Changing a minibinder against a Papaver exonuclease domain-containing protein

The target was a 3'-5' exonuclease domain-containing protein from Papaver.

Target sequence: MTTTGVSIRDVPNYYPDTQEVYSVNFNGEQIRTVVTKNTSTVDHWIRSIYNDDIDFVDPLIVGFDVEWRPNFGGYDNRVATLQLCVGRRCLIFQIMYADKIPTSLRSFLENESLRFVGVGIGSDAYKLGGSYNTCVLKAVDLKDLAAEKYGRKELKNLGLMKLAQVVLGCGEIEKPEHITLSNWSQYHLTREQIQYACVDAYVSFKIGKQLLDLFGPYPGSMLG

Starting minibinder sequence: MTDEELKEELRSLTLTEGERRKLWKKYGLNTPEQQELFNRLVDEQAEKDIPELVKRLQATKDPEVRDLIKLHFVVMVQNSADLAIKKIRNQ

Folding the sequences together gives this model.
């Protein structure tokens, strides 16, 4: 029986002092989600991506998103959280509370063999760079990718929801306004925040992976 | 539209006979056996994909999204043809 909608549950966590671990359910798919402020946990998560037995013949697709506190107080807010998703593994890094930006993370974001994907990712990567002096080397905006792959310039105006409907067959994904406008700078993220941060990164990953797998290296190619 | 009407619409978006002949000639699928295998691989995959795409089409009334779902199916068919050619040429 396929589970519809979005939910979150606790799972075994062998390092509770440095991380929280959840299983986020999205339409019957379980995403192992690590929430952390700890640089060594980020190092470990990144190492686990590289140690995966998955063949790297295709470019590795990474779902990418950021969150920050809405500007209710009239001051500029730094990026509060960074979300990275590869397959069914998601990292939510509360980067604003980290002692430093780990070298492994800087190298990961700058890795030429990776493609970081999201809607509006250029703006997100620019804000992350302004906040922490990082560089996302190979950022691919999903609406631009879709426009290129389908041969339709008007697709550059699509949001994540419409792309998910077309590419993945998802129903409407509603992110409640109170979550979008919530305080992403709070020290302890709520389960709702974690759930929707994970889903946005995972959906971005899936759309990017599907577009790459389906079309191969050239738009409309009968040979890959 | 009914599910059956949508299935027929999607079937109308598969490769035409002329398009198939161009691909066979271009990629050296010169025997009737190779051509028949190509057709079978492409057509069987399209029939497997169609029910899900009908569901996607029924789930939205937005004409832009519906047009894009049909375009998505056309690209799926092109990908199936590419994979079929690779499989046949590796025999």
């Amino acid at each position: 029986m396929t589970t519809t909608g979005v939910s979150i549950r606790d799972v075994p966590n062998y390092y509770p002092d440095t991380q929280e671990v959840y299983s986020v359910n999205f339409n019957g798919e379980q995403i192992r989600t690590v929430v952390t402020k700890n640089t060594s946990t980020v190092d470990h998560w990144i190492r686990s991506i590289y140690n995966d037995d998955i063949d790297f013949v295709d470019p590795l697709i990474v779902g990418f998103d950021v969150e920050w506190r809405p500007n209710f107080g009239g001051y500029d807010n730094r990026v509060a959280t960074l979300q990275l998703c590869v397959g069914r593994r998601c990292l939510i890094f509360q980067i604003m509370y980290a002692d430093k930006i780990p070298t492994s993370l800087r190298s990961f974001l700058e890795n030429e063999s990776l493609r970081f994907v999201g809607v509006g990712i250029g703006s997100d990567a620019y804000k992350l760079g302004g906040s922490y002096n990082t560089c996302v080397l190979k950022a691919v905006d999903l609406k631009d990718l879709a426009a290129e792959k389908y041969g339709r310039k008007e697709l550059k105006n699509l949001g994540l929801m419409k792309l998910a409907q077309v590419v993945l067959g998802c129903g409407e994904i509603e992110k409640p306004e109170h979550i979008t406008l919530s305080n992403w700078s709070q020290y302890h993220l709520t389960r709702e925040q974690i759930q929707y941060a994970c889903v946005d990164a995972y959906v971005s990953f899936k759309i990017g992976k599907q577009l790459l797998d389906l079309f191969g290296p050239y738009p409309g190619s009968m040979l890959g | 539209m009914t599910d059956e009407e949508l299935k027929e619409e999607l079937r109308s978006l598969t490769l035409t006979e002329g398009e198939r002949r161009k691909l066979w000639k271009k990629y050296g699928l010169n025997t009737p056996e190779q051509q028949e295998l190509f057709n079978r691989l492409v057509d069987e995959q399209a029939e497997k994909d169609i029910p899900e795409l009908v569901k996607r089409l029924q789930a939205t009334k937005d004409p832009e999204v519906r047009d894009l779902i049909k375009l998505h199916f056309v690209v799926m068919v092109q990908n199936s043809a590419d994979l079929a050619i690779k499989k046949i040429r590796n025999q």

The structures and shifts in binding described here were predicted by computation, and none was measured in an experiment.

The first round combined p.His72Phe, p.Asp82Leu and p.Lys86His in the binder's fourth helix, and predicted binding was greatly reduced. His72 had hydrogen-bonded to target Tyr150, Asp82 had rested against target Met222, and Lys86 had no consistent partner. The variant could not be placed reliably on the target. Phenylalanine cannot make histidine's hydrogen bond, a plausible cost, but the three effects were not separated.

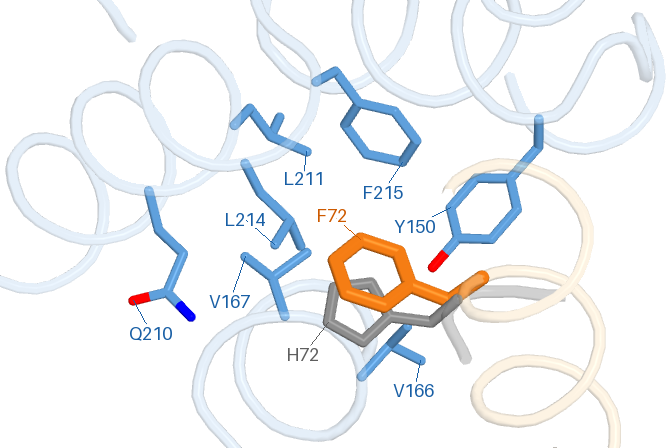
The p.His72Phe change near target Tyr150, Val167 and Leu214, with the old side chain gray, the new one orange and target residues blue. Only one of the repeated predictions is pictured each time, with dashes for its possible hydrogen bonds; the text follows the consensus of the predictions, so the two can differ.

Round two tried p.Leu71Ile on the starting design and reduced predicted binding. Leu71, in the fourth helix, had lain against target Tyr150 and Arg152, whereas the variant had no dependable modelled position. Isoleucine is equally hydrophobic but branches closer to the backbone, so shape or suitability for a helix may have mattered.

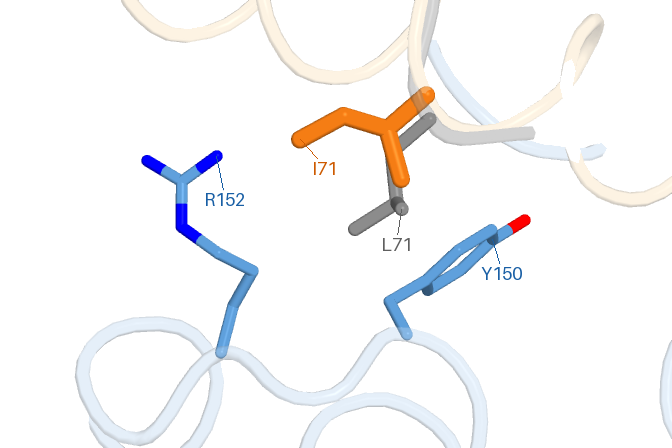
The p.Leu71Ile change beside target Tyr150 and Arg152.

With p.Leu68Tyr, p.Gln78Arg and p.Ala81Leu, all in the same helix, round three sharply reduced predicted binding. Leu68 had nestled against target Leu155 and Val166, Gln78 had only grazed target Ser221 and Met222, and Ala81 had no regular contact. A larger, more polar tyrosine may have fitted that hydrophobic patch poorly, though the uncertain complex could not single out a cause.

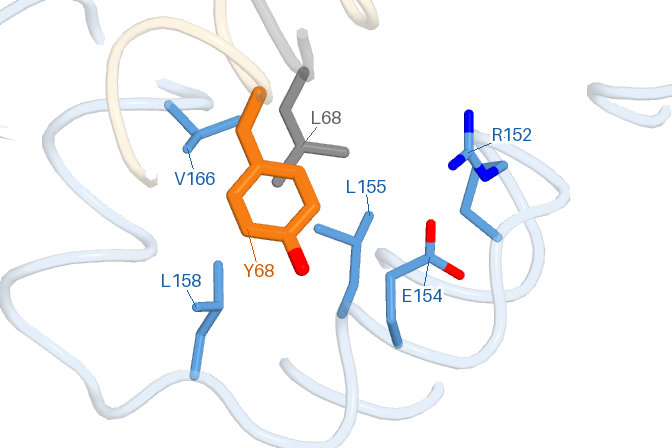
The p.Leu68Tyr change among target Leu155, Leu158 and Val166.

Round four tested p.Asp82Leu alone, leaving predicted binding essentially unchanged. Leucine touched target Met222 as aspartate had. Elsewhere, binder Leu68 reached target Leu158 and binder Asn79 hydrogen-bonded to the backbone of target Phe215, while binder Met76 lost target Leu214. This suggested that the first round's loss involved its other changes. The starting sequence remained the best design so far.

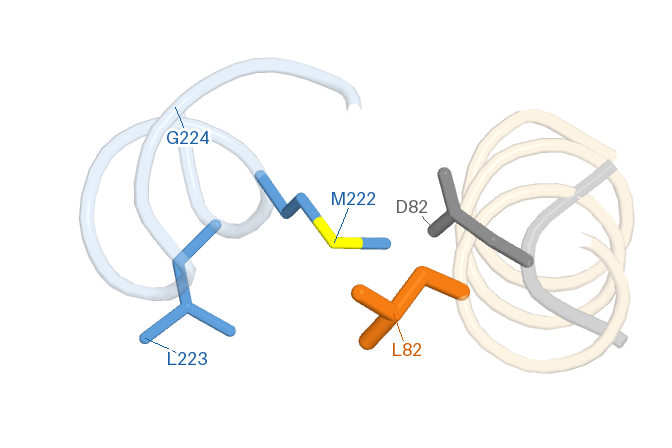
The p.Asp82Leu change near target Met222, Leu223 and Gly224.

In round five, p.Val75Phe improved predicted binding. This fourth-helix valine had touched target Tyr150, Leu214 and Phe215. Phenylalanine kept the two aromatic partners, while both it and binder Met76 lost contact with target Leu214. A broad ring probably suited those aromatic neighbours better than a small branched side chain did. The change was carried forward.

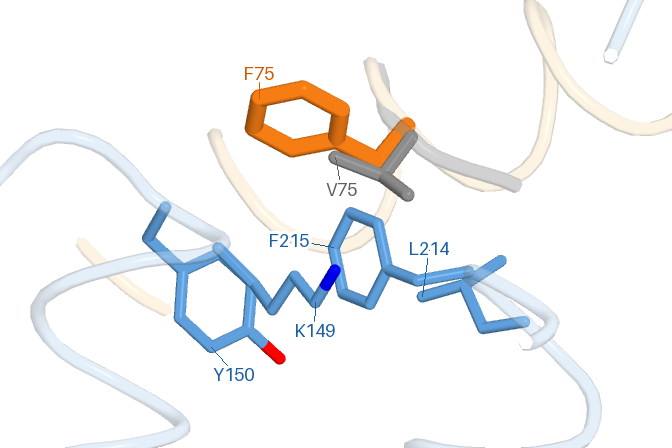
The p.Val75Phe change among target Tyr150, Leu214 and Phe215.

Round six introduced p.Leu71Lys, and predicted binding was greatly reduced relative to the new best design so far. Leucine's packing against target Tyr150 and Arg152 gave way to a complex with no trustworthy arrangement. A positive charge beside the arginine may have been unfavorable, and together with the isoleucine result this suggested a preference for leucine's particular hydrophobic shape.

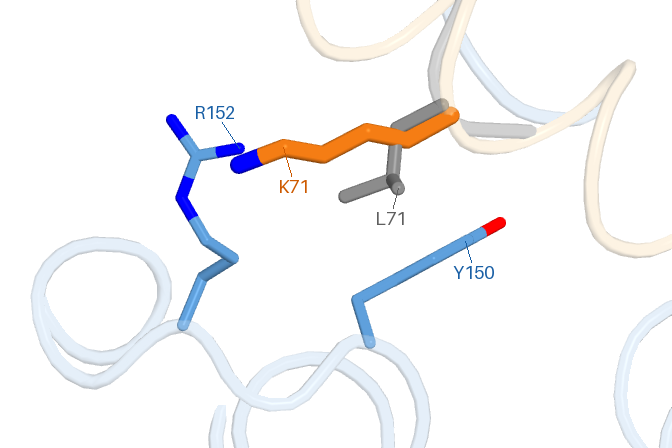
The p.Leu71Lys variant laid onto the earlier design's pose, beside target Tyr150 and Arg152.

Next came p.Glu64Arg in the fourth helix, which strongly reduced predicted binding. Glu64 had originally formed a salt bridge with target Lys162, but in the best design so far it only brushed target Glu154 and Leu158. The arginine variant could not be positioned with confidence. Repulsion from Lys162 was possible, but such faint contacts did not explain so large a loss.

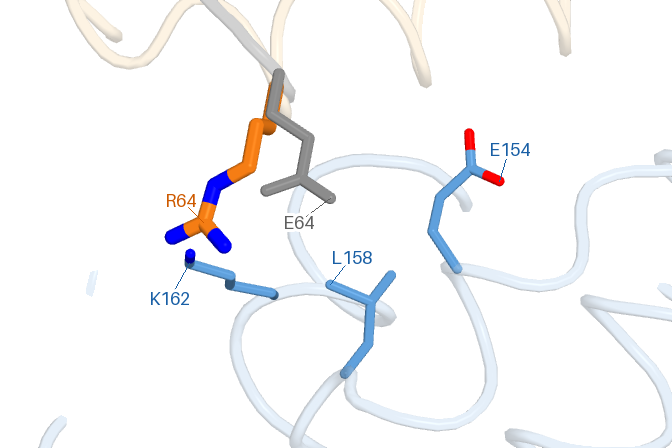
The p.Glu64Arg variant laid onto the earlier design's pose, near target Glu154, Leu158 and Lys162.

After p.Tyr27Lys in round eight, predicted binding was about the same. Tyr27, in the second helix, had leaned on target Met222 and hydrogen-bonded to its backbone. Lysine held no lasting contact, while binder Phe75 picked up target Leu214. The tyrosine's interactions thus seemed dispensable or compensated, and the change was not kept.

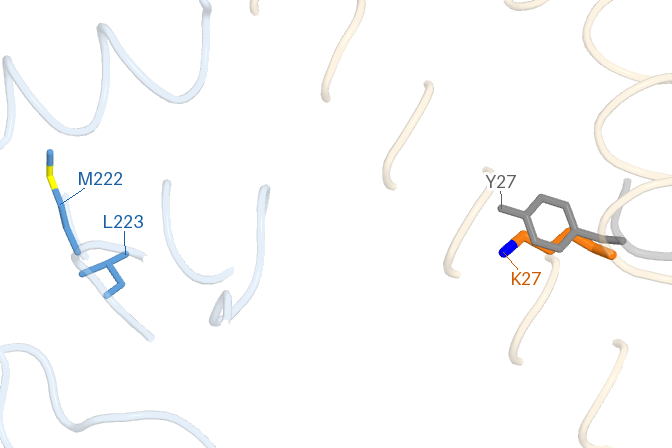
The p.Tyr27Lys change near target Met222 and Leu223.

Round nine brought together p.Leu13Lys, p.Asn30Leu, p.Arg56Trp and p.Asn79Arg, and predicted binding improved. Binder positions 13, in the first helix, and 30, in a loop, had no stable target contact before or after. In the third helix, Trp56 gave up arginine's hydrogen bonds to the backbone of target Val166 and Val167 and lay across Val167, Leu168 and Gly169. In the fourth, Arg79 kept asparagine's contact with target Leu214 and added a hydrogen bond to the backbone of target Asp213. Either the broad ring on a nonpolar surface or the longer hydrogen-bond donor could have helped. All four changes were carried forward.

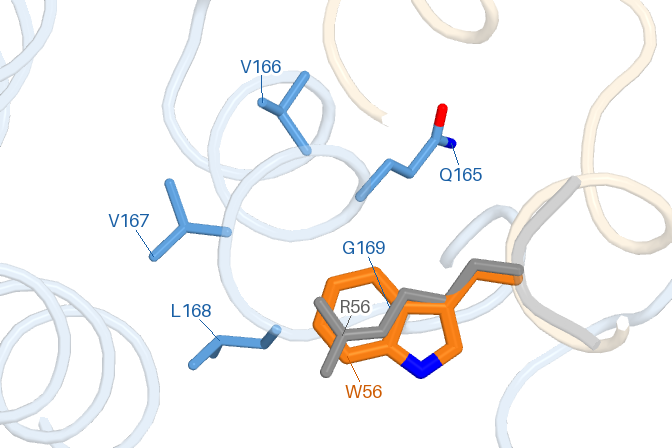
The p.Arg56Trp change beside target Val166, Val167, Leu168 and Gly169.

In round ten, p.Ala59Lys in the third helix improved predicted binding. Alanine had scarcely reached target Thr2 and Gly171. Lysine settled against both and hydrogen-bonded to the backbone of target Gly169. Its length probably let it bridge the gap to this loop and offer an amino group to a backbone carbonyl. This became the best design so far.

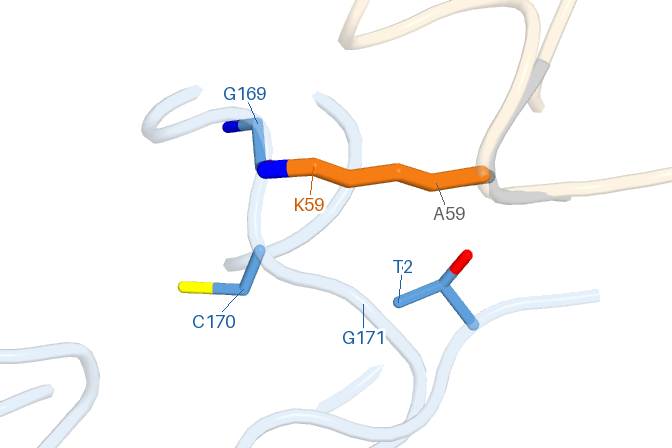
The p.Ala59Lys change near target Thr2, Gly169 and Gly171.

Round eleven made the change p.Asp62Glu, and predicted binding was greatly reduced. Asp62, in the loop between the third and fourth helices, had formed a salt bridge with target Lys162. With glutamate, no reliable complex emerged. Because the charge was preserved, the extra methylene may have upset the geometry of the salt bridge or of the loop itself.

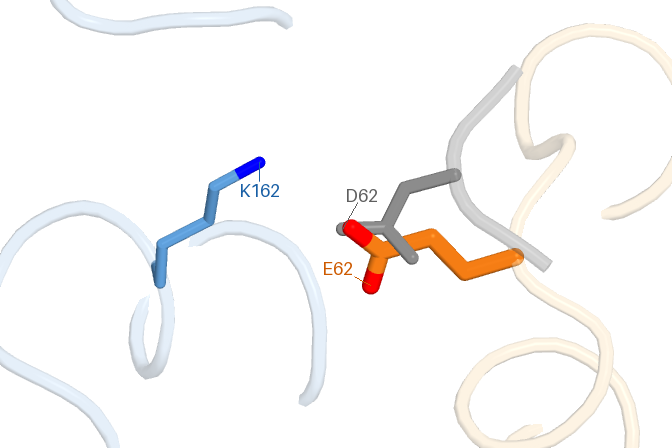
The p.Asp62Glu change beside target Lys162.

With p.Lys59Ser in round twelve, predicted binding was reduced. Serine merely skimmed target Cys170 and Gly171, losing lysine's packing and its hydrogen bond to target Gly169. Binder Lys86 also parted from target Tyr218. Like alanine, serine seemed too short to engage the loop, despite its hydroxyl group, so Lys59 stayed.

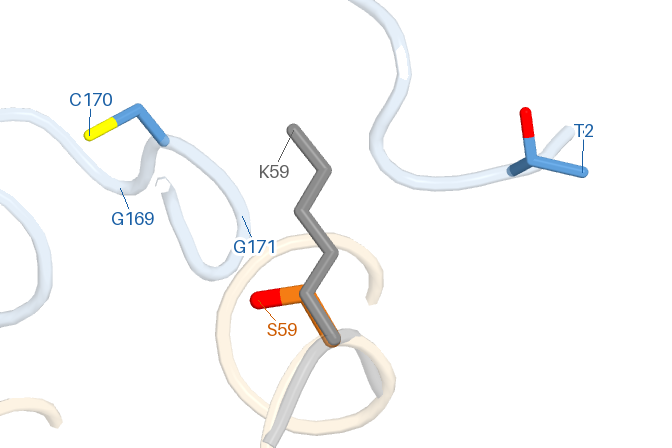
The p.Lys59Ser change near target Gly169, Cys170 and Gly171.

Round thirteen tried p.His72Asn, which sharply reduced predicted binding. Asparagine preserved the hydrogen bond to target Tyr150, but rested on that tyrosine where histidine had touched target Val167. A close approach of like charges, binder Asp67 and target Glu154, disappeared without rescuing the design. The hydrogen bond alone was apparently insufficient. Histidine may have suited the site by offering both a ring and polar atoms, a reading also consistent with the earlier phenylalanine variant.

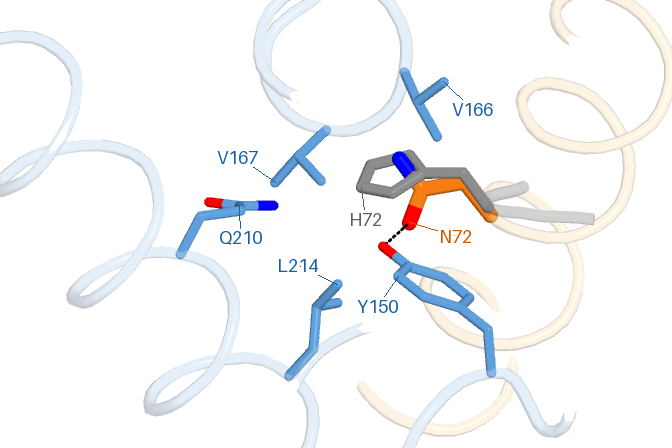
The p.His72Asn change among target Tyr150, Val166 and Val167.

In round fourteen, p.Trp24Phe, p.Leu37Glu and p.Leu53Met together improved predicted binding. Position 24 in the binder's second helix and positions 37 and 53 in its third made no persistent target contact in either design. Binder Arg79 gained a hydrogen bond to the backbone of target Pro217, while binder Lys59 lost target Thr2. The contacts did not clearly explain the gain, which may have been indirect. All three changes were kept.

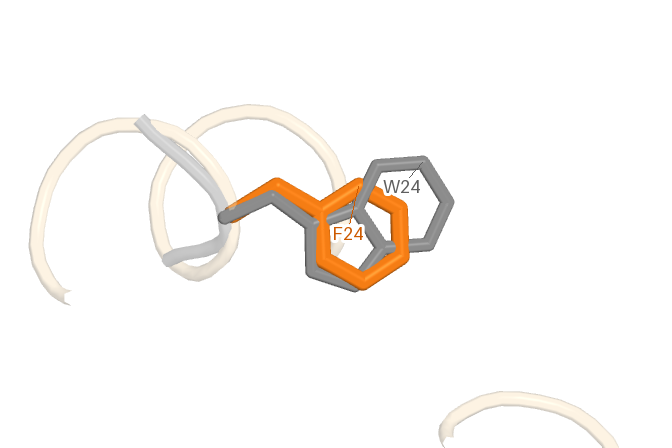
The p.Trp24Phe change, with no target residue close enough to be drawn.

Round fifteen combined p.Trp56Arg, p.Phe75Met and p.Lys86Tyr, and predicted binding was greatly reduced. Arg56 recovered its backbone hydrogen bonds to target Val166 and Val167 but lost tryptophan's packing on Val167. Met75 retained target Tyr150 and Phe215 but not Leu214, and Tyr86 touched target Tyr218 as lysine had. Binder Asp82 and Leu83 gained contacts with target Tyr218 and Pro219, respectively, while binder Lys59 slipped off target Gly171. Removing the rings at 56 and 75 was a plausible cause, though no change was isolated, and none was kept.

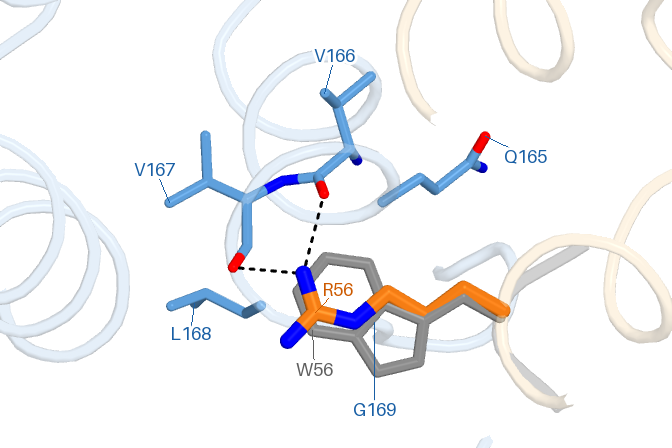
The p.Trp56Arg change beside target Val166, Val167, Leu168 and Gly169.

The overall best design came from round fourteen, with predicted binding greatly improved over the start and a confidently modelled interface.

Its sequence was: MTDEELKEELRSKTLTEGERRKLFKKYGLLTPEQQEEFNRLVDEQAEKDIPEMVKWLQKTKDPEVRDLIKLHFVFMVQRSADLAIKKIRNQ

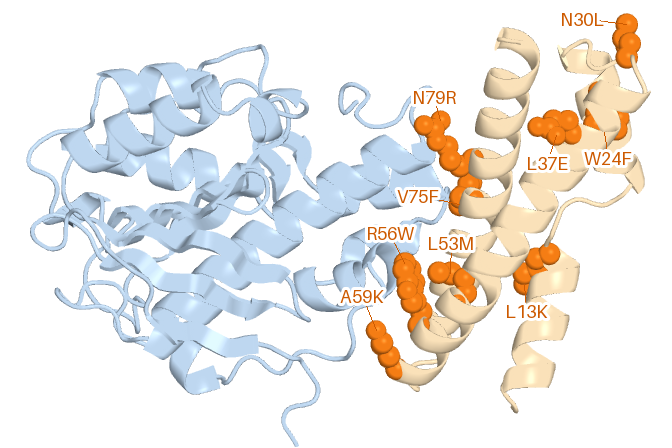
The whole final complex, with the target pale blue, the binder pale orange and side chains that differ from the start as orange spheres.

For this target, the predictions favored an interface carried by the binder's fourth helix. It placed Leu68 against target Leu155 and Val166, Leu71 against target Tyr150 and Arg152, a polar ring at His72 by target Tyr150 and Val167, and an aromatic Phe75 on target Tyr150, Leu214 and Phe215. Around that core, they favored a long hydrogen-bond donor at binder position 59 for the backbone of target Gly169, and a short acidic residue at 62 for target Lys162. Binder Asp67 paired with target Arg152 but was never varied. Binder Trp56, covering target Val167 to Gly169, and Arg79, bonding to the backbone of target Asp213, Gly216 and Pro217, were favored only as part of a group.

The predictions argued against isoleucine or lysine at binder position 71, asparagine at 72, short side chains at 59, glutamate at 62 and arginine at 64. At the sensitive positions, keeping the same charge, hydrophobicity or hydrogen bond was not enough, and side-chain length and shape appeared to matter too.